# An antibody Fv against a bacterial glyoxalase-family protein

The target, a bacterial glyoxalase/bleomycin resistance protein/dioxygenase: MIHIREIDHIVLRVTDLEQMLRFYCDALGCTVDRRLDNIGLVQLRAGSAMLDLVPVDGKLGSVGGAAPGKEGRNLDHFCFRVEPFDEATIRAHLVAHGVAAGELESRNGAEGEGPSIYVTDPEGNVVELKGPPYD

The starting Fv: VH: EVQLVESGGGLVQPGGSLRLSCAASGFTFSGPDFHWVRQAPGKGLEWVASIELEYDETYYADSVKGRFTISADTSKNTAYLQMNSLRAEDTAVYYCARRYGEASFAYWGQGTLVTVSS VL: DIQMTQSPSSLSASVGDRVTITCRASQSGYFNVAWYQQKPGKAPKLLIYSTNNLQSGVPSRFSGSRSGTDFTLTISSLQPEDFATYYCQQYTNDIYTFGQGTKVEIK

Computed backbone of the complex, before any changes:
């Protein structure tokens, strides 16, 4: 029997590594765990999970075919659980980093319904910032 | 618990060769990485070589390129450092190390001494 | 290649002192630094990983931080067992780079 505990990591193929690093590290607060620049892999820490960035023109990323575009995207969005979740503080920080944010909405997730804001990274991936559940 | 044990050090003349081994035990699976770090007497730490088995990559410090070869036998959970054309400046304690998830070395052996002298 | 210039090369301190050791990276960028402690005749021991994360089993008096290209290890209240040599380390471009080391001695 397979018992899933959690999603351990997600890997994004990227075209502009430095721009994506600015977004995920400076704007969203990820930190770099490890870089293997020779093969084109940067592993970011996102709380207890990992987000990996793989440049499409690197050794690893070229295996995946054409660079991501607007057509045929398989990933609709992914979600970072943010704590504390304070809308005013989050919006001020995003504005300071030039990141446009969606409206505050109530959205369901693994812990139940809670406050949620969508942002979009420089390459069009949608990232949800989700706070703790209301109950 | 988890251990790294180096072996194969000793006294060798300049131009000679040695093969170092690093046996890993207590890990829950064969590790994907091994690293060699050396320390000359009274000096600081110097990275020597790495093997990243997940990606079939090996890396070497400029000071040892062409002379040293890192390899691993995953069935024995053991890494090797073949050192050829040894020089006096290769005299050092050689440590084996492994990462835990990120780029820092969480696991270290106790080291093996290599002395290169006439 | 990022070079790490560690300072000071040595310092003398008393038990209870606050000690600060700095590594300066030769360029800015998205990377982390680890800190190691080494006592004579022993292997290095990881203290801090990913710039500011305390390794399991390491006392909370140790902390790490970053400001620009300067990475700092702080010992808030030096203990007798903390007299050792400390190294910073980074990994980029598929190589590891250690600082030159800082020896912390009894005053």
């Amino acid at each position: 029997m397979i018992h899933i505990r959690e999603i351990d990591h997600i890997v994004l193929r990227v075209t502009d590594l430095e721009q994506m690093l600015r977004f995920y590290c400076d704007a969203l607060g990820c930190t770099v765990d490890r870089r293997l620049d020779n093969i084109g892999l940067v592993q970011l820490r996102a709380g207890s999970a990992m987000l990996d960035l793989v440049p499409v023109d690197g050794k690893l990323g070229s295996v995946g075919g054409a660079a991501p575009g607007k057509e045929g995207r398989n990933l609709d969005h992914f979600c970072f659980r943010v704590e504390p979740f304070d809308e005013a503080t989050i919006r001020a920080h995003l504005v300071a980093h030039g990141v446009a944010a969606g409206e505050l909405e109530s959205r369901n997730g693994a812990e139940g319904e809670g406050p949620s804001i969508y942002v979009t990274d420089p390459e069009g991936n949608v990232v949800e910032l989700k706070g703790p559940p209301y109950d | 618990e988890v251990q790294l044990v180096e072996s194969g050090g000793g006294l060798v003349q300049p131009g000679g060769s040695l093969r170092l081994s690093c046996a890993a035990s207590g890990f829950t699976f064969s590790g994907p990485d091994f690293h060699w770090v050396r320390q000359a007497p009274g000096k600081g730490l110097e990275w020597v070589a790495s093997i990243e088995l997940e990606y079939d990559e090996t890396y070497y410090a400029d000071s040892v390129k062409g002379r040293f070869t890192i390899s691993a036998d995953t069935s024995k959970n053991t890494a090797y450092l073949q050192m050829n054309s040894l020089r006096a400046e290769d005299t050092a304690v050689y440590y084996c190390a492994r990462r835990y998830g990120e780029a820092s070395f969480a696991y270290w052996g106790q080291g093996t001494l290599v002395t290169v002298s006439s | 290649d990022i070079q790490m210039t560690q300072s000071p090369s040595s310092l003398s301190a008393s038990v209870g002192d606050r000690v600060t050791i700095t590594c300066r990276a030769s360029q800015s960028g998205y990377f982390n630094v680890a800190w190691y402690q080494q006592k004579p005749g022993k292997a290095p021991k990881l203290l801090i990983y990913s710039t500011n994360n305390l390794q399991s089993g390491v006392p909370s008096r140790f902390s790490g931080s970053r400001s620009g290209t300067d990475f700092t290890l702080t010992i808030s209240s030096l203990q007798p067992e903390d007299f050792a040599t400390y190294y910073c380390q980074q990994y980029t471009n598929d190589i590891y780079t250690f600082g030159q080391g800082t020896k912390v001695e009894i005053k």

The site centered on a strand running from Val32 to Leu36 and the following Asp37–Ile39 loop. Leu36, Ile39, Leu41 and Leu60 offered a hydrophobic patch, with Lys59 nearby, while Leu21, Arg22, Cys25 and Asp26 formed a helical flank. Initially, H:Tyr55 covered the patch, L:Tyr30 lay against the helix, and H:Glu52 paired with Arg34.

The prefixes H: and L: mark the antibody's heavy and light chains, each numbered sequentially; unprefixed residues belong to the target. All structures were modeled, and every effect on binding is a prediction drawn from them, not a measurement.

## L:T92P

Predicted binding was stronger with L:T92P than with the starting Fv. In CDR-L3, L:Thr92 had only grazed Arg35 and Asp37, whereas proline rested against Val32 and Arg34. Its compact ring plausibly suited the strand surface. Elsewhere, H:Arg99 gained a hydrogen bond to the Asp33 backbone, and H:Glu52 and H:Tyr59 reached Leu36, although H:Glu57 lost its salt bridge to Lys59. This mutant became the running best.

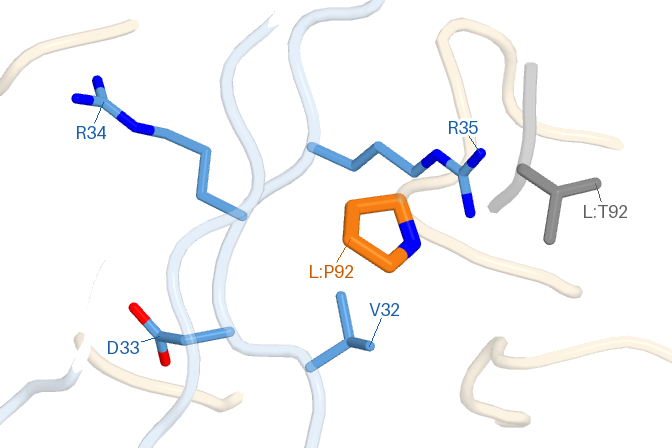
L:T92P near target Val32–Arg35, with the old binder laid onto the new pose, the old side chain gray, the new one orange and target residues blue. Only one of the repeated predictions is pictured each time, with dashes for its possible hydrogen bonds; the text counts only contacts that most of the models share.

## H:E52T/L:P92T/L:D94Y/L:I95P

The calculation favored H:E52T/L:P92T/L:D94Y/L:I95P over the running best. Tyrosine at L:94 contacted Leu36 and replaced an aspartate that had hydrogen-bonded to the Asp37 backbone but sat near its negative charge, so repulsion may have been relieved. H:Thr52 kept the Leu36 contact and gave up the Arg34 salt bridge, a role H:Asp33 took on. L:Thr92 formed a backbone hydrogen bond with Arg35, and L:Pro95 made no stable contact. The mutations were carried forward together, their individual contributions unresolved.

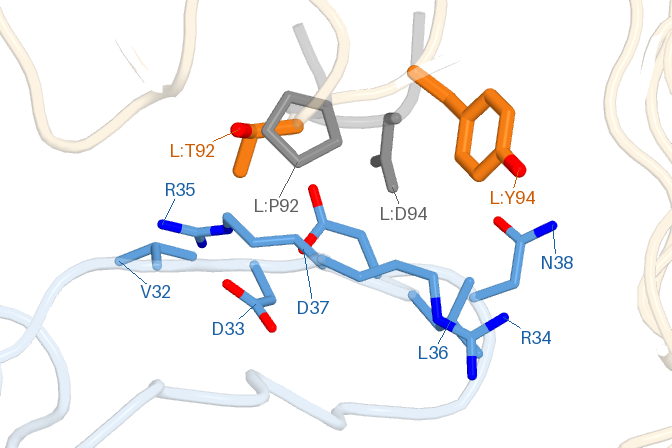
L:P92T and L:D94Y beside target residues Val32 through Asn38.

## H:Y55G/H:Y59T/H:R99Y/L:Y94W

Predicted binding was greatly reduced by H:Y55G/H:Y59T/H:R99Y/L:Y94W. In CDR-H2, H:Tyr55 had covered Leu36, Ile39 and Leu41, and H:Tyr59 had met Leu36 and Asn38; their smaller replacements held none of these. H:Tyr99 lost arginine's bond to the Asp33 backbone, while L:Trp94 still touched Leu36. Uncovering the hydrophobic patch was a likely cost, though not separable from the rest.

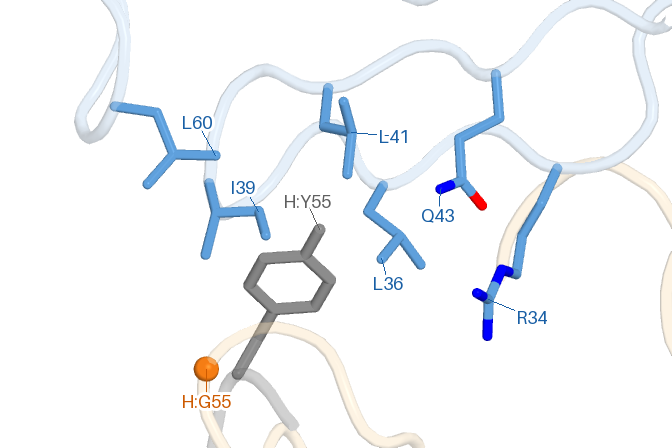
H:Y55G with target Arg34, Leu36, Ile39, Leu41, Gln43 and Leu60.

## L:T92F

L:T92F was strongly disfavored by the calculation. Phenylalanine still touched Val32 and Arg35, but threonine's contact with Arg34 and its backbone hydrogen bond to Arg35 were gone. A bulky ring may have kept the loop from lying close to the strand.

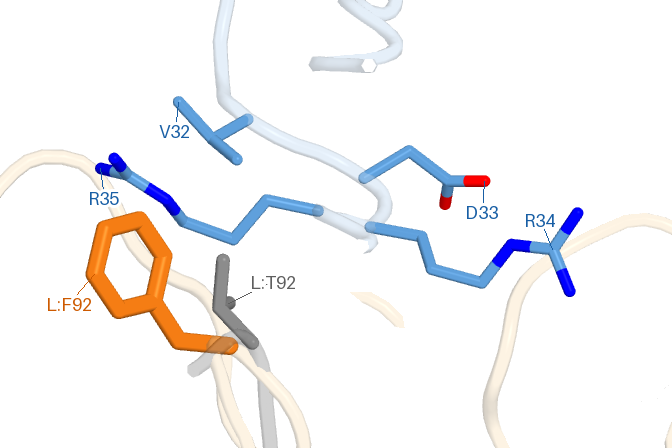
L:T92F beside target Val32, Asp33, Arg34 and Arg35.

## H:Y59K

With H:Y59K, predicted binding was much weaker. Lysine hydrogen-bonded to Asn38 but abandoned Leu36, and neighboring H:Glu57 moved from Ile39 to Asn38. H:Arg99 also came near the like-charged Arg34. A flexible, charged chain was apparently a poor substitute for an aromatic face against leucine.

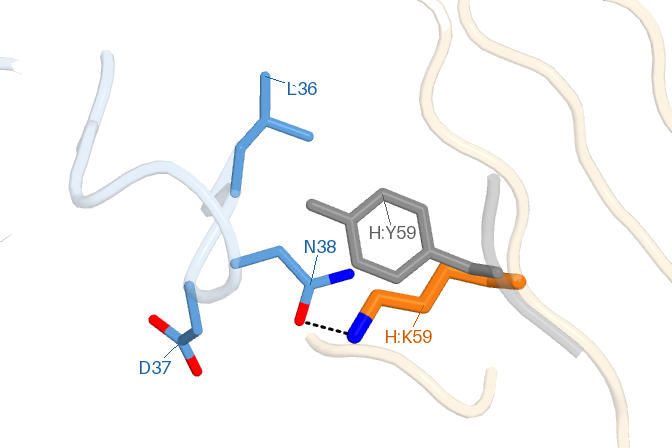
H:Y59K with target Leu36, Asp37 and Asn38.

## H:F29S/H:S104T/L:T92P

H:F29S/H:S104T/L:T92P was predicted to boost binding. Neither heavy-chain position made a stable target contact before or after. Proline at L:92 exchanged threonine's interactions with Arg35 for a fit along Val32, Asp33 and Arg34, while L:Tyr30 lost touch with Val32. The first mutant made proline a plausible contributor, but indirect heavy-chain effects could not be excluded. All three mutations entered the running best.

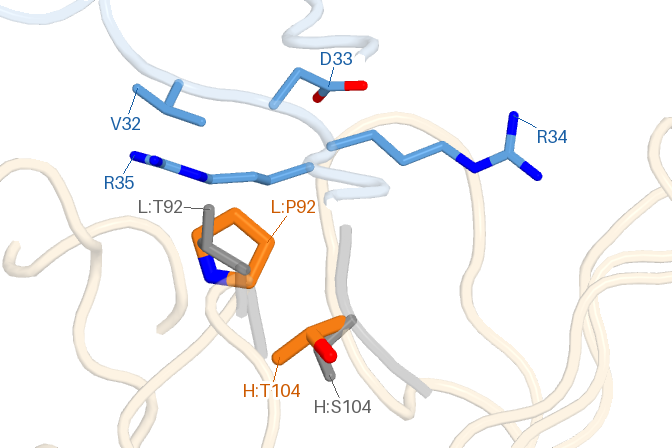
L:T92P and H:S104T, shown with target Val32–Arg35.

## H:D33E/H:E57S/H:Y59F

The calculation disfavored H:D33E/H:E57S/H:Y59F. The longer H:Glu33 preserved the salt bridge to Arg34. H:Ser57 hydrogen-bonded to Asn38 but lacked glutamate's contact with Ile39 and pairing with Lys59. H:Phe59 retained the ring contacts while losing the hydrogen bond that tyrosine made to the Asn38 backbone in the running best. A backbone bond from H:Thr58 to Asn38 also disappeared, suggesting a looser hold on this loop.

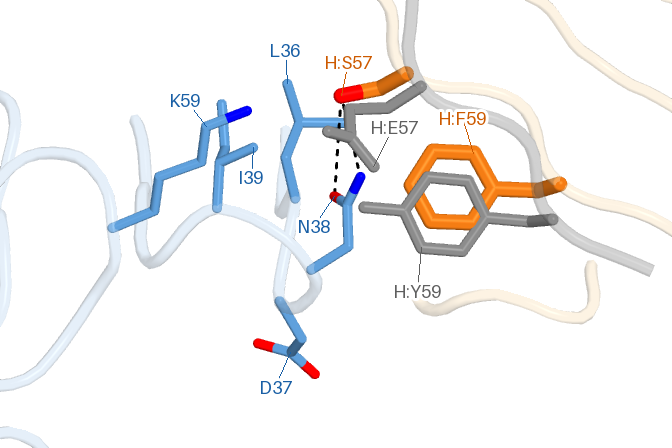
H:Y59F and H:E57S near target Leu36–Ile39 and Lys59.

## H:E57F/L:N32Q/L:P92Y/L:N93D

Predicted binding fell sharply with H:E57F/L:N32Q/L:P92Y/L:N93D. The mutations replaced the partner of Lys59, the asparagine bonded to the Val32 backbone, the proline on the strand and a residue skimming Arg35. The mutant could not be placed reliably on the target, so no new contacts were available to explain the result.

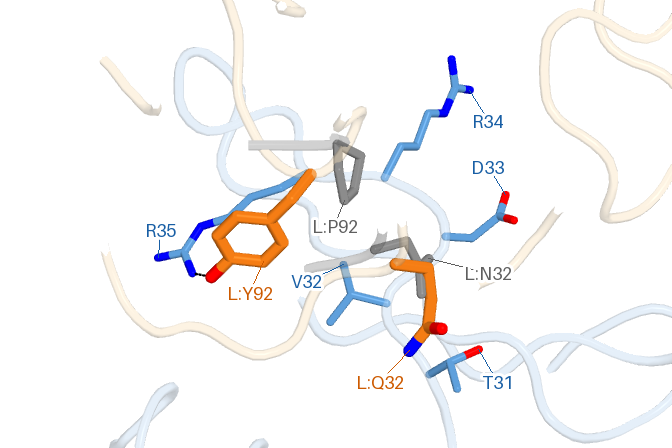
L:P92Y and L:N32Q with target residues Thr31 through Arg35.

## H:P32N/H:A103P/L:P92T

H:P32N/H:A103P/L:P92T was predicted to diminish binding. Position H:32 remained uninvolved, and H:Pro103 gained contact with Asp33. L:Thr92 recovered its backbone bond to Arg35 but lacked proline's contacts with Asp33 and Arg34. In CDR-H3, H:Arg99 lost its bond to the Asp33 backbone and approached Arg34, and H:Glu102 no longer rested against Arg45. Disturbance of that loop may have outweighed the gains.

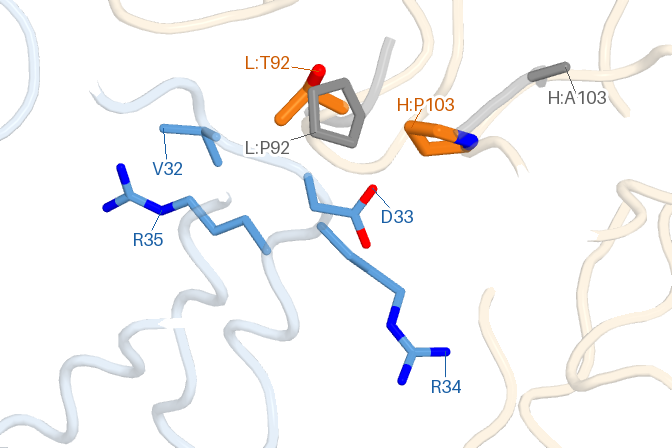
L:P92T and H:A103P, shown with target Val32–Arg35.

## H:R99N/L:Y30G/L:P92Y

For H:R99N/L:Y30G/L:P92Y, predicted binding was far weaker. L:Tyr30 had lain across Leu21, Arg22, Cys25 and Asp26, hydrogen-bonding to the last; glycine offered only a backbone bond to Val32. H:Asn99 lost arginine's salt bridge and hydrogen bond to Asp33, and H:Glu102 left Arg45 for the like-charged Asp33. L:Tyr92 touched Val32 and bonded to Arg35, but L:Asn32 released the Val32 backbone. The new bonds seemingly could not offset such widespread losses.

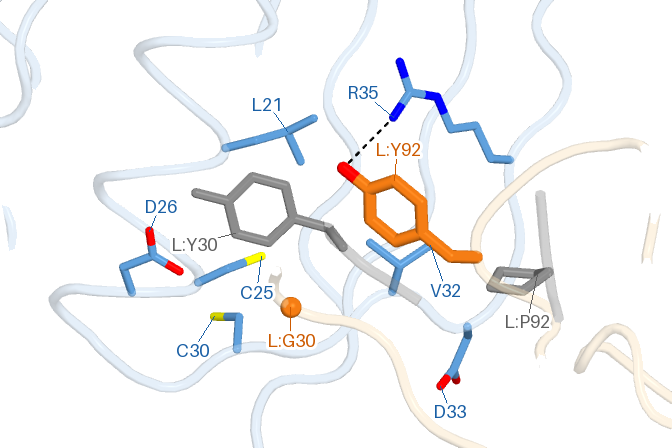
L:Y30G and L:P92Y with target Leu21, Cys25, Asp26, Cys30, Val32, Asp33 and Arg35.

## H:E57Y/L:Y30H/L:P92V/L:Y94R

The calculation strongly disfavored H:E57Y/L:Y30H/L:P92V/L:Y94R. Histidine at L:30 preserved most helix contacts, including the Asp26 hydrogen bond. H:Tyr57 met Asn38 and Ile39 but forfeited the Lys59 salt bridge. L:Val92 traded Asp33 and Arg34 for Arg35, whose backbone bonded to L:Arg94, in place of a tyrosine that was by then only marginally in contact. H:Thr52 and H:Tyr59 both left Leu36, so poorer hydrophobic burial may have contributed.

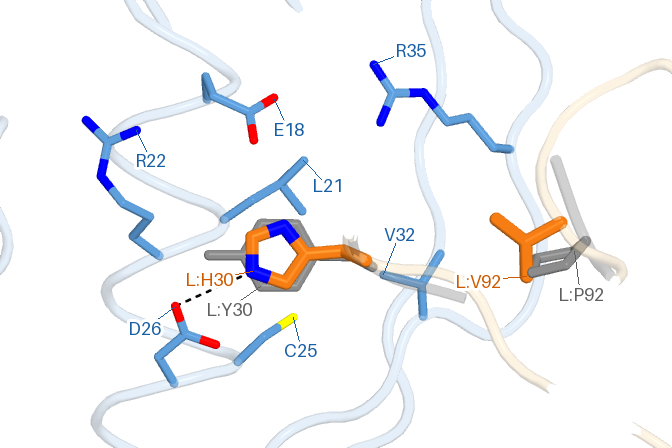
L:Y30H and L:P92V with target Glu18, Leu21, Arg22, Cys25, Asp26, Val32 and Arg35.

## H:E57V

Predicted binding was reduced by H:E57V. Valine maintained contact with Ile39 but could not pair with Lys59. H:Tyr59 gained hydrogen bonds to Asn38 and the Asp37 backbone, while H:Thr58 lost its bond to Asn38. Glutamate probably suited this position because its methylenes met the isoleucine and its carboxylate reached the lysine.

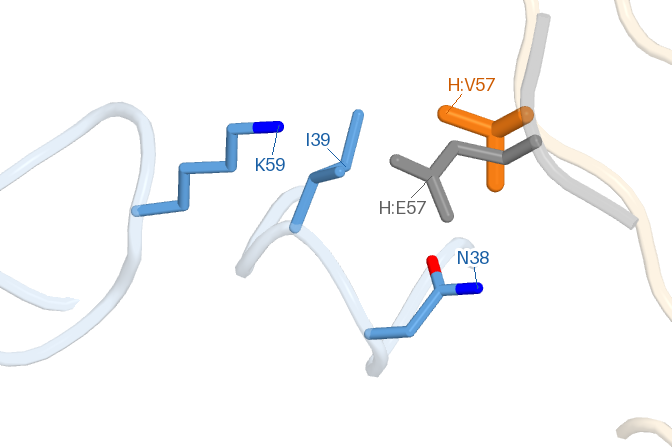
H:E57V beside target Asn38, Ile39 and Lys59.

## H:Y59F

H:Y59F was predicted to diminish binding. The ring remained against Leu36 and Asn38, but removing the hydroxyl eliminated the hydrogen bond to the Asn38 backbone. H:Thr58 also lost its bond to Asn38, and new contacts from H:Glu57 to that residue apparently did not compensate. Tyrosine thus seemed to supply more than hydrophobic surface.

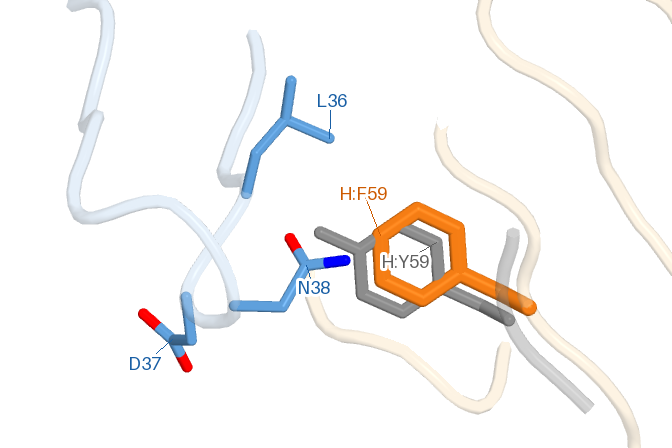
H:Y59F with target Leu36, Asp37 and Asn38.

## H:R99Y

The calculation disfavored H:R99Y. Arginine had engaged both the carboxylate and backbone of Asp33, whereas tyrosine merely brushed Arg34. H:Glu102 now lay close to the negative charge of Asp33. The arginine may therefore have served both to grip the strand and to offset neighboring acidic groups.

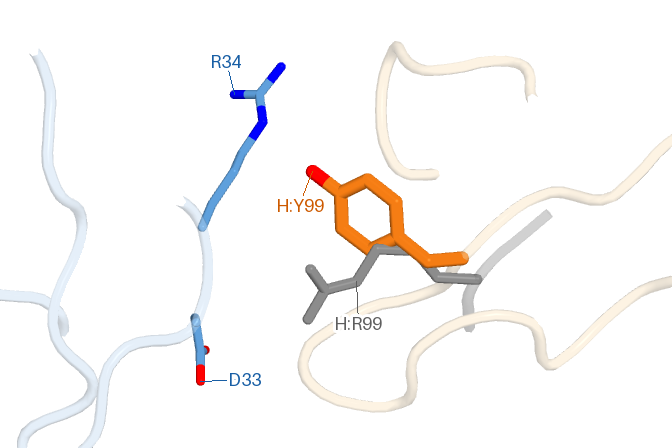
H:R99Y beside target Asp33 and Arg34.

## H:Y59K/H:E102N/L:P92V

Predicted binding was much reduced with H:Y59K/H:E102N/L:P92V. H:Lys59 held none of tyrosine's contacts, H:Asn102 exchanged the Arg45 salt bridge for contact with Asp33 and Met50, and L:Val92 lost Arg34. H:Asp33 and H:Glu54 both stopped pairing with Arg34, and H:Thr52 left Leu36, although H:Tyr55 and H:Asp56 gained backbone bonds to Asn38. Lysine at H:59 had been costly alone, leaving the share of the other mutations uncertain.

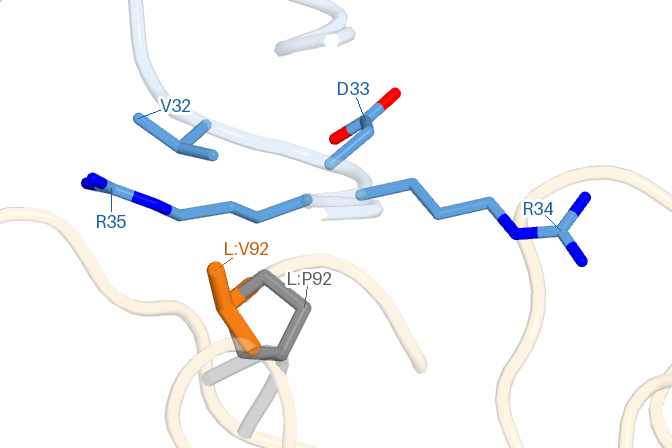
L:P92V beside target Val32, Asp33, Arg34 and Arg35.

## H:Y59S

With H:Y59S, predicted binding was weaker. Serine retained a hydroxyl but made no stable contact with Leu36 or Asn38, presumably because it was too short. Together with the phenylalanine and lysine mutants, this suggested that the position benefited from both a ring and a hydroxyl held at its tip.

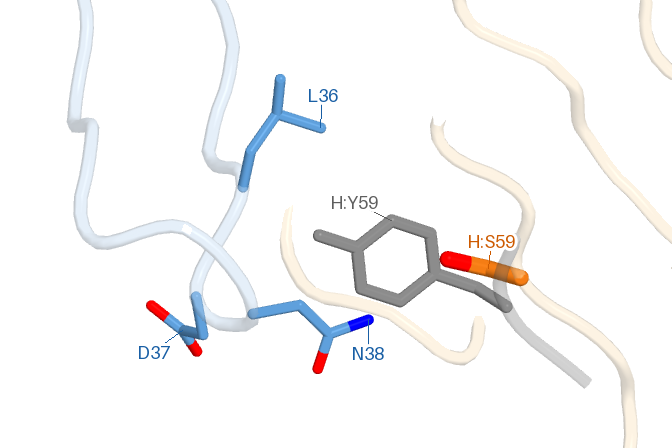
H:Y59S with target Leu36, Asp37 and Asn38.

## The final design and its site

The best design overall carried H:F29S/H:E52T/H:S104T/L:T92P/L:D94Y/L:I95P. Its predicted binding was far stronger than that of the starting Fv, and its interface was modeled with moderate confidence.

The final Fv: VH: EVQLVESGGGLVQPGGSLRLSCAASGFTSSGPDFHWVRQAPGKGLEWVASITLEYDETYYADSVKGRFTISADTSKNTAYLQMNSLRAEDTAVYYCARRYGEATFAYWGQGTLVTVSS VL: DIQMTQSPSSLSASVGDRVTITCRASQSGYFNVAWYQQKPGKAPKLLIYSTNNLQSGVPSRFSGSRSGTDFTLTISSLQPEDFATYYCQQYPNYPYTFGQGTKVEIK

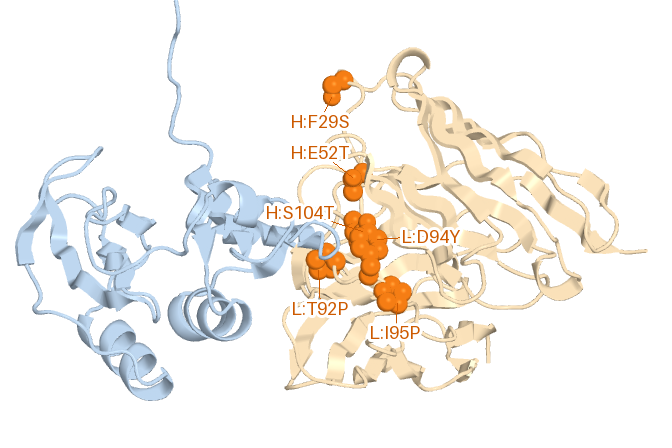
The whole final complex, with the target pale blue, the binder pale orange and side chains that differ from the start as orange spheres.

The clearest preferences came from single mutations. The predictions favored tyrosine at H:59, covering Leu36 and bonding to the Asn38 backbone; glutamate at H:57, spanning Ile39 and Lys59; and arginine at H:99, holding Asp33. At L:92 they favored a compact residue against the Val32–Arg34 strand, with proline preferred to threonine in the starting Fv and phenylalanine strongly disfavored in a later one.

Other features of the best model were changed only in combination, or not at all, and were less certain. H:Tyr55 covered the hydrophobic patch with help from H:Thr52 at Leu36, L:Tyr30 lay along the helix, and L:Asn32 bonded to the Val32 backbone. Acidic H:Asp33 and H:Glu54 paired with Arg34, as H:Glu102 did with Arg45.

Overall, the predictions favored aromatic cover on the patch and helix, with complementary charges around the strand. They argued against shrinking the contacting tyrosines, placing bulky rings at L:92, putting lysine at H:59, or trading established salt bridges and packing for scattered new hydrogen bonds.